The target is a bacterial methylated-DNA--protein-cysteine methyltransferase.

Target sequence: MNEQIYHAIYKSPVGDLQILCTEEALLSLGVQGEQESSEIFEENALIRQIKREMDQYFAGKRKEFTIPLDMRGTEFQKKVWQALREIPYGETCTYKEIAEKIGNPKACRAVGMANHCNPIGIVVPCHRVIGADGRLTGYAGGLAMKEALLQLEAKFKK

Starting minibinder sequence: GMEQLMQVPLDLDELVDGNPEASRQYDEAFAVAIKLVDIDVNRAANYMAGFKEYAEEFVRRQNQ

The predicted pose of the binder on its target:
Amino acid sequence: MNEQIYHAIYKSPVGDLQILCTEEALLSLGVQGEQESSEIFEENALIRQIKREMDQYFAGKRKEFTIPLDMRGTEFQKKVWQALREIPYGETCTYKEIAEKIGNPKACRAVGMANHCNPIGIVVPCHRVIGADGRLTGYAGGLAMKEALLQLEAKFKK
Amino acid sequence: GMEQLMQVPLDLDELVDGNPEASRQYDEAFAVAIKLVDIDVNRAANYMAGFKEYAEEFVRRQNQ
């Protein structure tokens, strides 16, 4: 069965975010630049939920999302992304701590690559992973977005 | 593609563990690879594969 992919733009304080989802799960959330010819620019019930929860997040009123996710990637990527979801709002982990959590303590840079390739920014909180002594280059959404998200979470953490 | 892009960093993390100079060089190569992945996943994968070959030889020489 072919699945239908829906496409929307969410206008956020940190820039326009492209939403890709099925009727059942969020597939991608991030900065504009990705284009797919088979997508439908039409809201569905899930897109309305995503936009509502994002409004609440940026207003400081939502610290956890209830959006169903379908994280598509390699097995290693999915292990990393799942561990990211366990980082509490307003907190951070290092790449090494994530590598240890997934049972591969030597894999810090592989974790960094997986973090950078996170398809579902903000909801899968790749911005909450930081380098201990960063020569780490960007991550999904860029350093300015990462800083803005961390500052937002620090402001509303209670 | 993406499978290759993820496998090479796993191999390199293992290879350079316990070797400070190899780790330093890998950090530099990794920074380039991160920028390349934003342009073209295959270019990033090819770059990392080339660095892996170099790193294997570098580590081999140090163990002699």

All structures and binding outcomes here are computed predictions, and none has been measured in an experiment.

## Round 1: Positions 27 and 28

Q: Is the interaction with the target likely to be reinforced by D27F and E28D?

A: No, it is predicted to be severely undermined. In the binder's second helix, Asp27 forms a salt bridge with the target's Arg109, while Glu28 has no steady contact. Phenylalanine cannot supply that negative charge, which may matter, but the mutations come together and the variant cannot be placed reliably on the target.

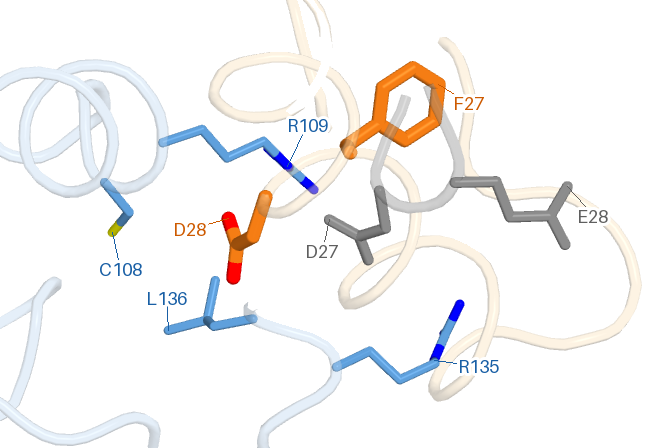
D27F and E28D, laid onto the parent's pose near Arg109 and Arg135, with old side chains gray, new ones orange and target residues blue. Throughout, dashed lines are the polar contacts of just the one model drawn; some don't hold up in repeat predictions, and the text doesn't count them.

## Round 2: Positions 24 and 38

Q: Would R24I with D38E be a step backward for this binder?

A: Yes, predicted binding worsens. Both sit in helix 2, where Asp38 hydrogen-bonds to the target's His116 and Arg24 makes no lasting contact. Glutamate's extra carbon could misalign that bond, or isoleucine could disturb the binder itself. With no trustworthy pose, the cause stays open.

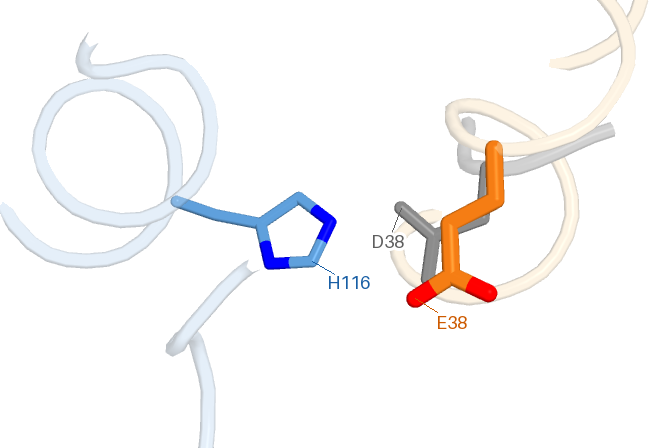
D38E beside the target's His116.

## Round 3: Positions 13 and 24

Q: Verdict on D13N with R24Q?

A: Highly detrimental, by prediction. Asp13, in helix 1, rests against the target's Lys106, Ala107 and Arg109, hydrogen-bonds to the backbone of Arg109 and Ala110, and forms a salt bridge with Arg109. Both mutations remove a charge, but the variant's pose is uncertain and neither can be blamed alone.

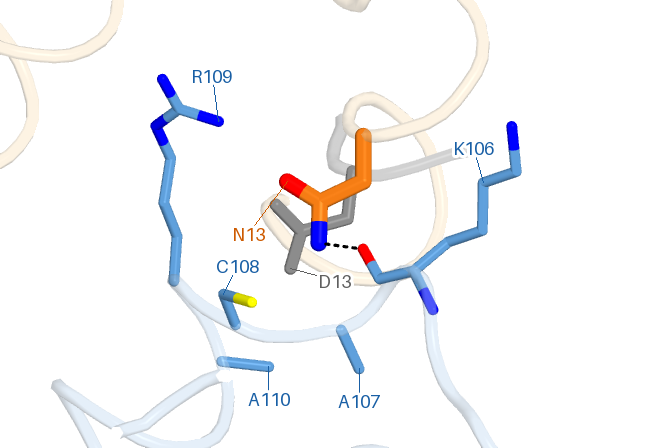
D13N beside target residues Lys106 through Ala110.

## Round 4: Positions 10 and 13

Q: Is the L10F, D13H variant a weaker or stronger partner for the target?

A: Weaker, the prediction suggests. The binder's Leu10 nestles against the target's Phe76 and Ala110, one helical turn from Asp13. Two rings might crowd this stretch of helix 1, though no dependable pose is available to show it.

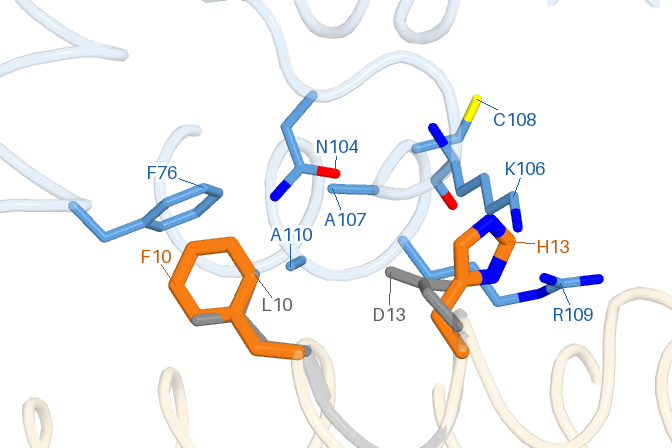
L10F and D13H, laid onto the parent's pose near the target's Phe76, Lys106, Arg109 and Ala110.

## Round 5: Positions 25 and 50

Q: Assume Q25M and G50A were introduced. Is binding to the target predicted to drop?

A: No, it is predicted to rise, and both mutations enter the parent sequence. Neither position 25 in helix 2 nor position 50 in helix 3 steadily touches the target, before or after, so contacts do not explain the gain. Alanine favors helices more than glycine does and may steady the fold, but its effect is not separated from methionine's.

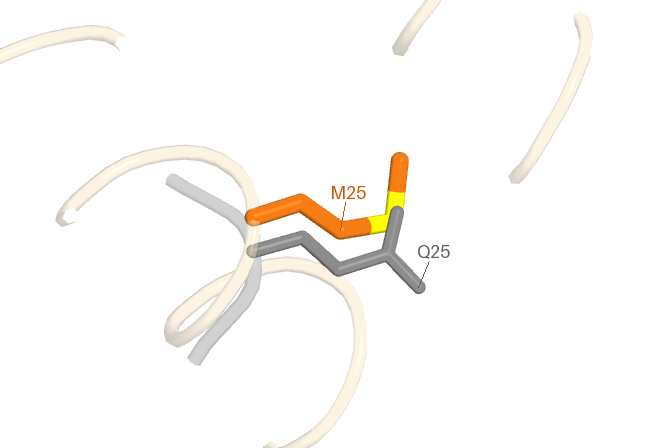
Q25M, with no target residue close enough to be drawn.

## Round 6: Position 30

Q: Is the interaction with the target likely to be reinforced by F30H?

A: No, it is likely left about as is, and the parent sequence keeps Phe30. This helix 2 residue lies against the target's Arg109, Gly112 and Met113. Histidine holds on to Arg109 alone but adds a hydrogen bond to its backbone, which may offset the lost packing.

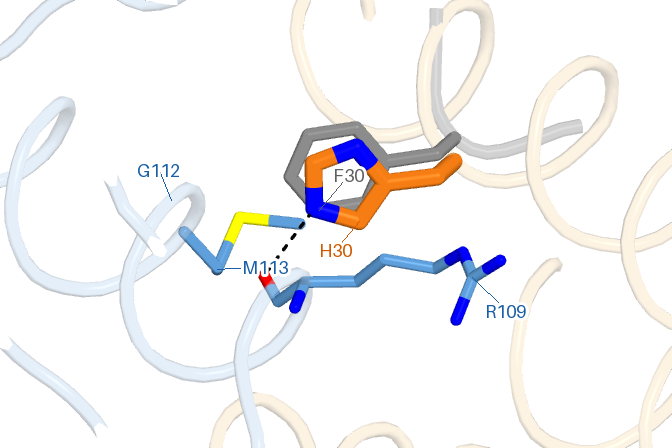
F30H beside the target's Arg109, Gly112 and Met113.

## Round 7: Position 37

Q: Would V37K be a step backward for this binder?

A: Yes, predicted binding worsens sharply. In the parent, Val37 of helix 2 only grazes the target's Met113, His116 and Cys117. Lysine presses more closely on His116 and Cys117, yet a long, charged side chain probably fits poorly on this uncharged patch. More contact need not mean a better design.

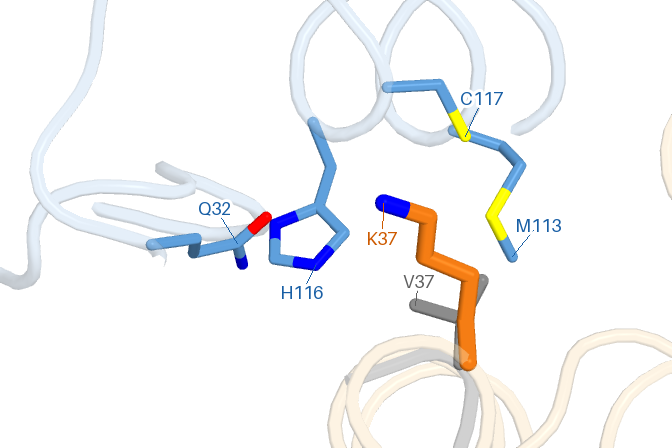
V37K near the target's Met113, His116 and Cys117.

## Round 8: Position 26

Q: Verdict on Y26F?

A: Predicted to be detrimental. Tyr26, in helix 2, leans on the target's Arg109, and phenylalanine does the same, so the contacts leave the loss unexplained. Only a hydroxyl is removed, which suggests that it helps the ring interact with arginine or supports the binder's own structure.

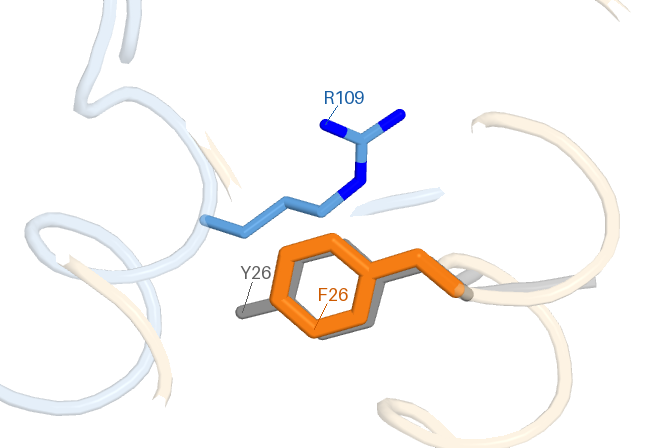
Y26F beside the target's Arg109.

## Round 9: Position 13

Q: Is the D13G variant a weaker or stronger partner for the target?

A: Apparently neither, as modelled, so Asp13 stays. Glycine gives up aspartate's hydrogen bonds and salt bridge and only brushes the target's Arg109. The binder's Asp17 also loses the target's Lys106, and Phe30 loses its packing with Arg109.

Meanwhile, the binder's Met2, Met6 and Pro9 gain contact with the target's Thr74, Ala110 and Arg109, respectively. Helix 1 may settle differently and compensate. Losing Asp13's interactions is therefore not enough to explain rounds 3 and 4.

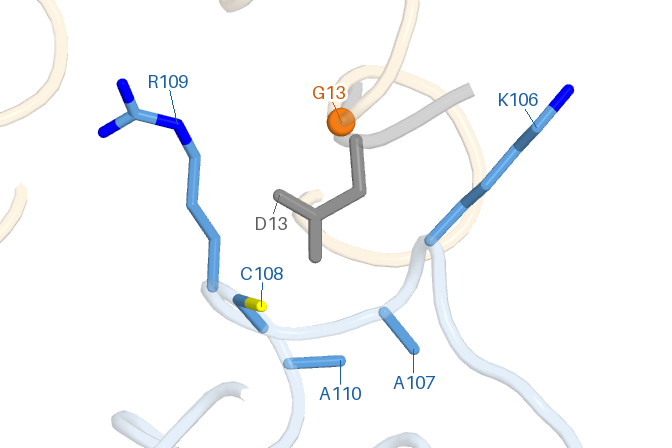
D13G beside target residues Lys106 through Ala110.

## Round 10: Position 37

Q: Assume V37M were introduced. Is binding to the target predicted to drop?

A: Yes, it is predicted to drop. Methionine lies firmly against the target's Met113, His116 and Cys117, which valine merely skims. Since both lysine and methionine do worse, length seems a liability here, with charge perhaps adding to lysine's larger penalty.

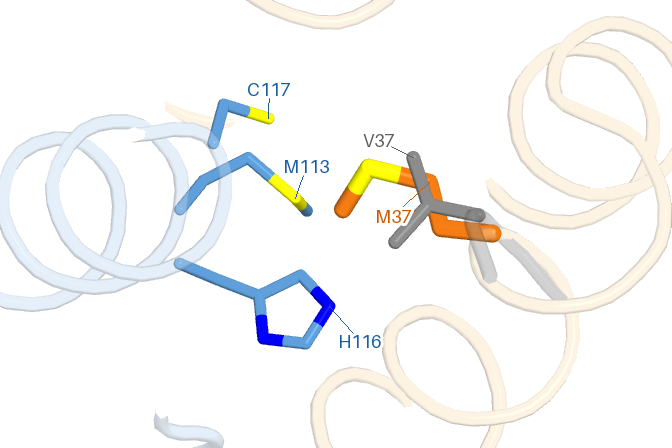
V37M beside the target's Met113, His116 and Cys117.

## Round 11: Position 30

Q: Is the interaction with the target likely to be reinforced by F30D?

A: No, it is likely undermined. Phenylalanine's packing against the target's Arg109, Gly112 and Met113 dwindles to faint contact with Arg109 and Met113, and aspartate forms no salt bridge. The binder's Asp13 also loses its hydrogen bond to the Arg109 backbone, although Met6 gains the target's Thr74. Given that histidine is tolerated, this site seems to prefer a ring to a small acid.

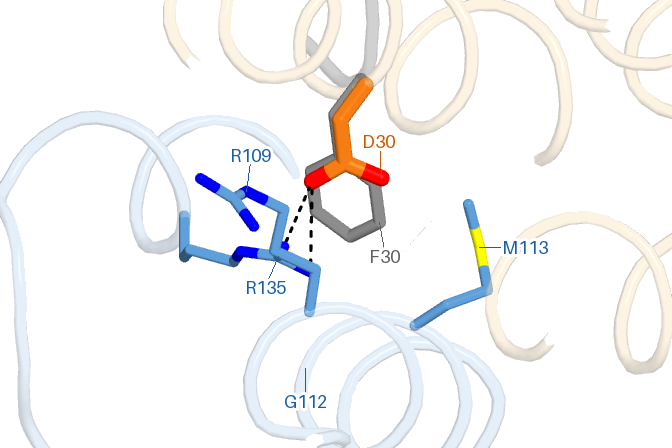
F30D near the target's Arg109, Gly112, Met113 and Arg135.

## Round 12: Positions 3 and 23

Q: Would E3L with S23Q be a step backward for this binder?

A: Yes, predicted binding worsens greatly. Glu3, early in helix 1, rests on the target's Thr74, whereas leucine hardly reaches it. In helix 2, serine and glutamine at position 23 both just brush the target's Arg109. The looser Thr74 contact may contribute, but such small changes do not fully explain the loss.

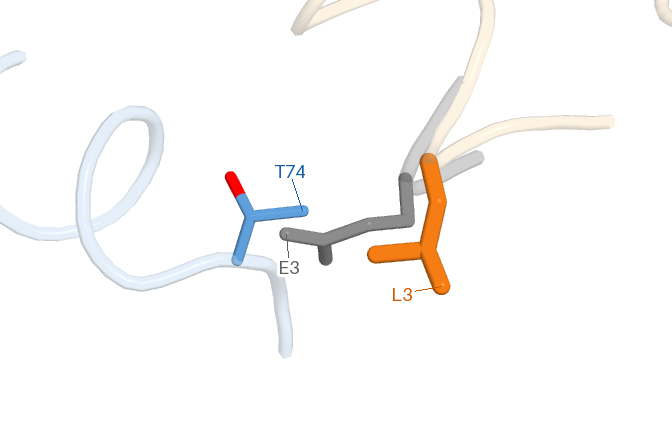
E3L beside the target's Thr74.

## Round 13: Positions 5 and 17

Q: Verdict on L5M with D17E?

A: Strongly detrimental, according to the prediction. Leu5 in helix 1 sits against the target's Met113, and Asp17, in the following loop, forms a salt bridge with the target's Lys106. Both mutations keep the general chemistry while adding reach, so exact shape may matter. The variant has no reliable pose, however, and either could be responsible.

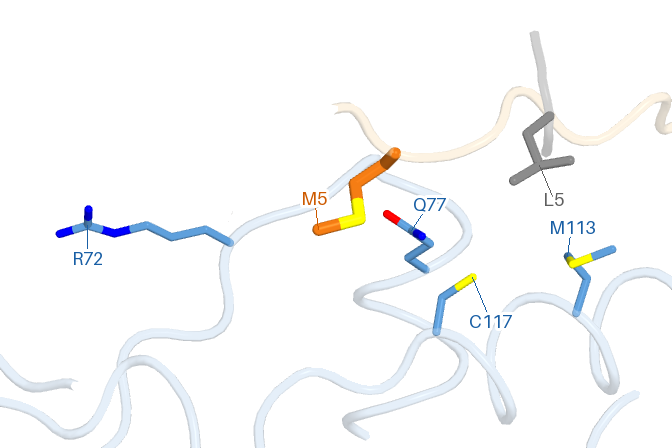
L5M, laid onto the parent's pose near the target's Gln77, Met113 and Cys117.

## Round 14: Position 33

Q: Is the A33G variant a weaker or stronger partner for the target?

A: Stronger, it appears from the prediction, and Gly33 joins the parent sequence. Alanine and glycine at this helix 2 position both make only glancing contact with the target's Met113, and the binder's Met2 loses the target's Cys117. The contacts do not account for the gain, though removing a methyl group might let neighboring side chains settle more comfortably.

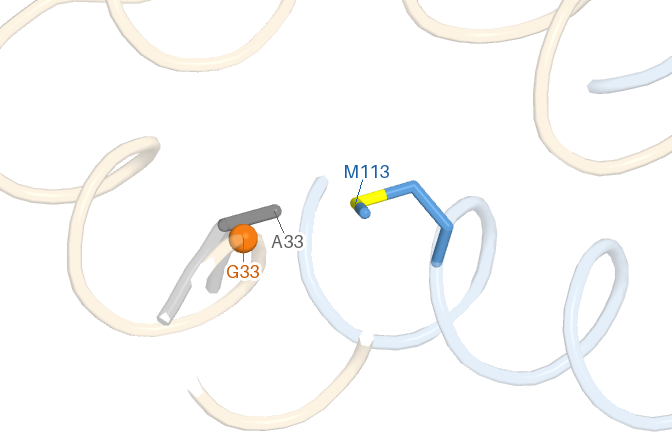
A33G near the target's Met113.

## Round 15: Positions 3 and 27

Q: Assume E3D and D27E were introduced. Is binding to the target predicted to drop?

A: Yes, it is predicted to drop steeply. In this parent, Asp27 forms salt bridges with the target's Arg109 and Arg135 and also rests against Arg135. Glutamate keeps only the Arg109 bridge. Shortening the binder's Glu3 loosens its contact with the target's Thr74, while Met2 regains the target's Cys117. Both charges are preserved, so side-chain length probably matters at one site or both.

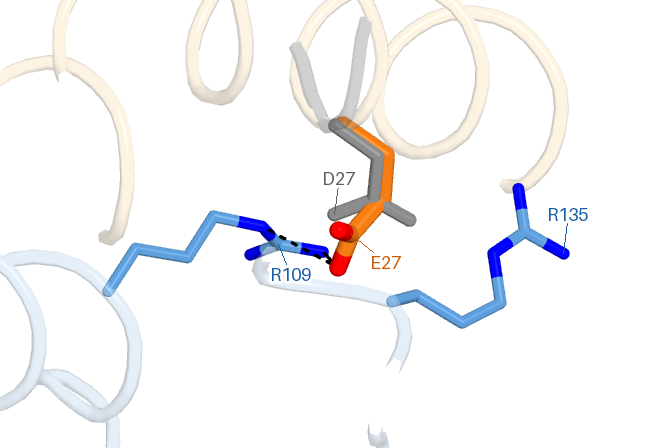
D27E beside the target's Arg109 and Arg135.

## Round 16: Positions 9 and 42

Q: Is the interaction with the target likely to be reinforced by P9L and N42D?

A: Yes, it is predicted to be greatly reinforced, and both mutations pass into the parent sequence. Pro9 touches the target's Ala110, while leucine covers both Ala110 and Met113. The binder's Met2 gains the target's Thr74 and Cys117, and Met6 gains Ala110, although Val37 loses His116.

Leucine suits this nonpolar surface and restores a backbone NH that proline lacks, which may make helix 1 more regular. Position 42, in helix 3, has no steady target contact either way. P9L is thus the more plausible cause, but it is not tested alone.

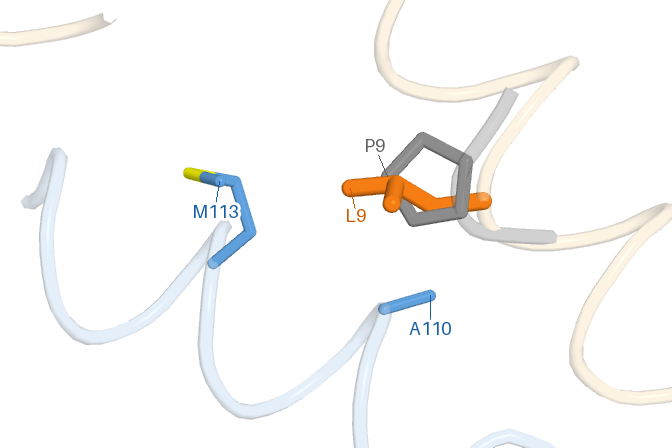
P9L beside the target's Ala110 and Met113.

## Round 17: Positions 6 and 14

Q: Would M6N with E14D be a step backward for this binder?

A: No, the prediction is more like standing still, and neither mutation is kept. In helix 1, Met6 spans the target's Phe76, Gln77, Ala110 and Met113. Asparagine retains Phe76 and adds a hydrogen bond to Thr74. Shortening Glu14 breaks its salt bridge with the target's Lys106.

The binder's Asp27 gains packing and a salt bridge with the target's Arg135, but also approaches the like-charged Asp133. These gains and losses may roughly cancel.

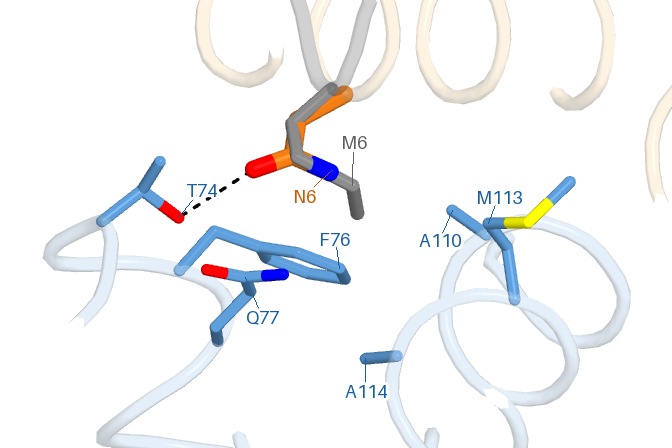
M6N near the target's Thr74, Phe76, Gln77, Ala110 and Met113.

## Round 18: Positions 5 and 13

Q: Verdict on L5E with D13E?

A: Detrimental, as computed. Replacing Leu5 with glutamate abandons the target's Met113, and the binder's Met2 loses the target's Thr74, Gln77 and Cys117. Glu13 keeps aspartate's contacts, adding a hydrogen bond to the target's Cys108 backbone and an Arg109 salt bridge that this parent lacks. The binder's Glu3 also gains a hydrogen bond to the target's Glu75 backbone. Lost packing at the start of helix 1 seems to outweigh these polar gains, though neither mutation is isolated.

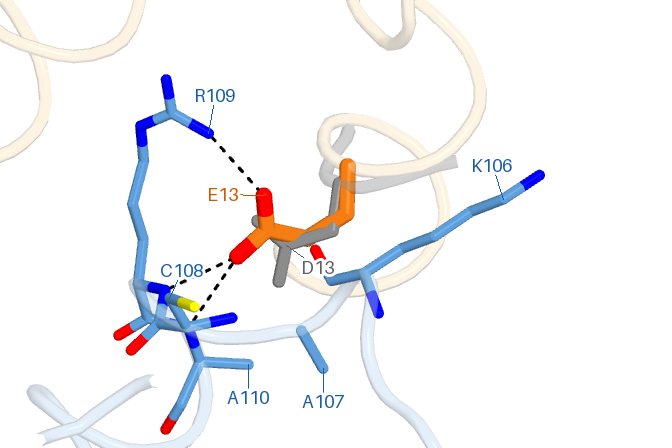
D13E beside target residues Lys106 through Ala110.

## What the predictions favor

The best design comes from round 16 and carries P9L, Q25M, A33G, N42D and G50A. It has a confidently modelled interface and is predicted to bind far better than the starting design.

Final sequence: GMEQLMQVLLDLDELVDGNPEASRMYDEAFAVGIKLVDIDVDRAANYMAAFKEYAEEFVRRQNQ

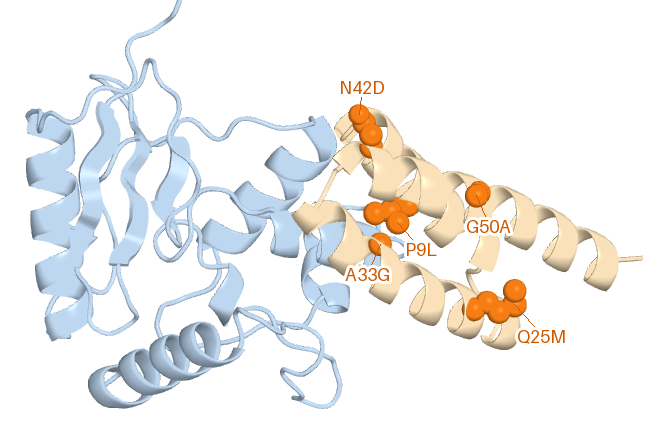
The final complex, with the target pale blue, the binder pale orange and side chains that differ from the start as orange spheres.

The predictions favor a nonpolar face on helix 1. The binder's Met2, Leu5, Met6, Leu9 and Leu10 together cover the target's Phe76, Gln77, Ala110, Met113 and Cys117, with Met2 and Glu3 reaching Thr74. Acidic residues meet the target's positive charges: Glu14 and Asp17 pair with Lys106, and Asp27 with Arg109. Asp13 hydrogen-bonds to the neighboring target backbone, although glycine is tolerated there in an earlier parent.

On helix 2, the predictions favor tyrosine at 26, a ring at 30, glycine at 33 and compact valine at 37, with Ile34 and Asp38 meeting the target's His116. Met25, Asp42 and Ala50 accompany predicted gains without steady target contact.

They disfavor long side chains at binder position 37, aspartate at 30 and removal of Tyr26's hydroxyl. Paired mutations also suggest caution about charging position 5 or altering Glu3, Asp17, Asp27 or Asp38, even when the replacement keeps the same charge.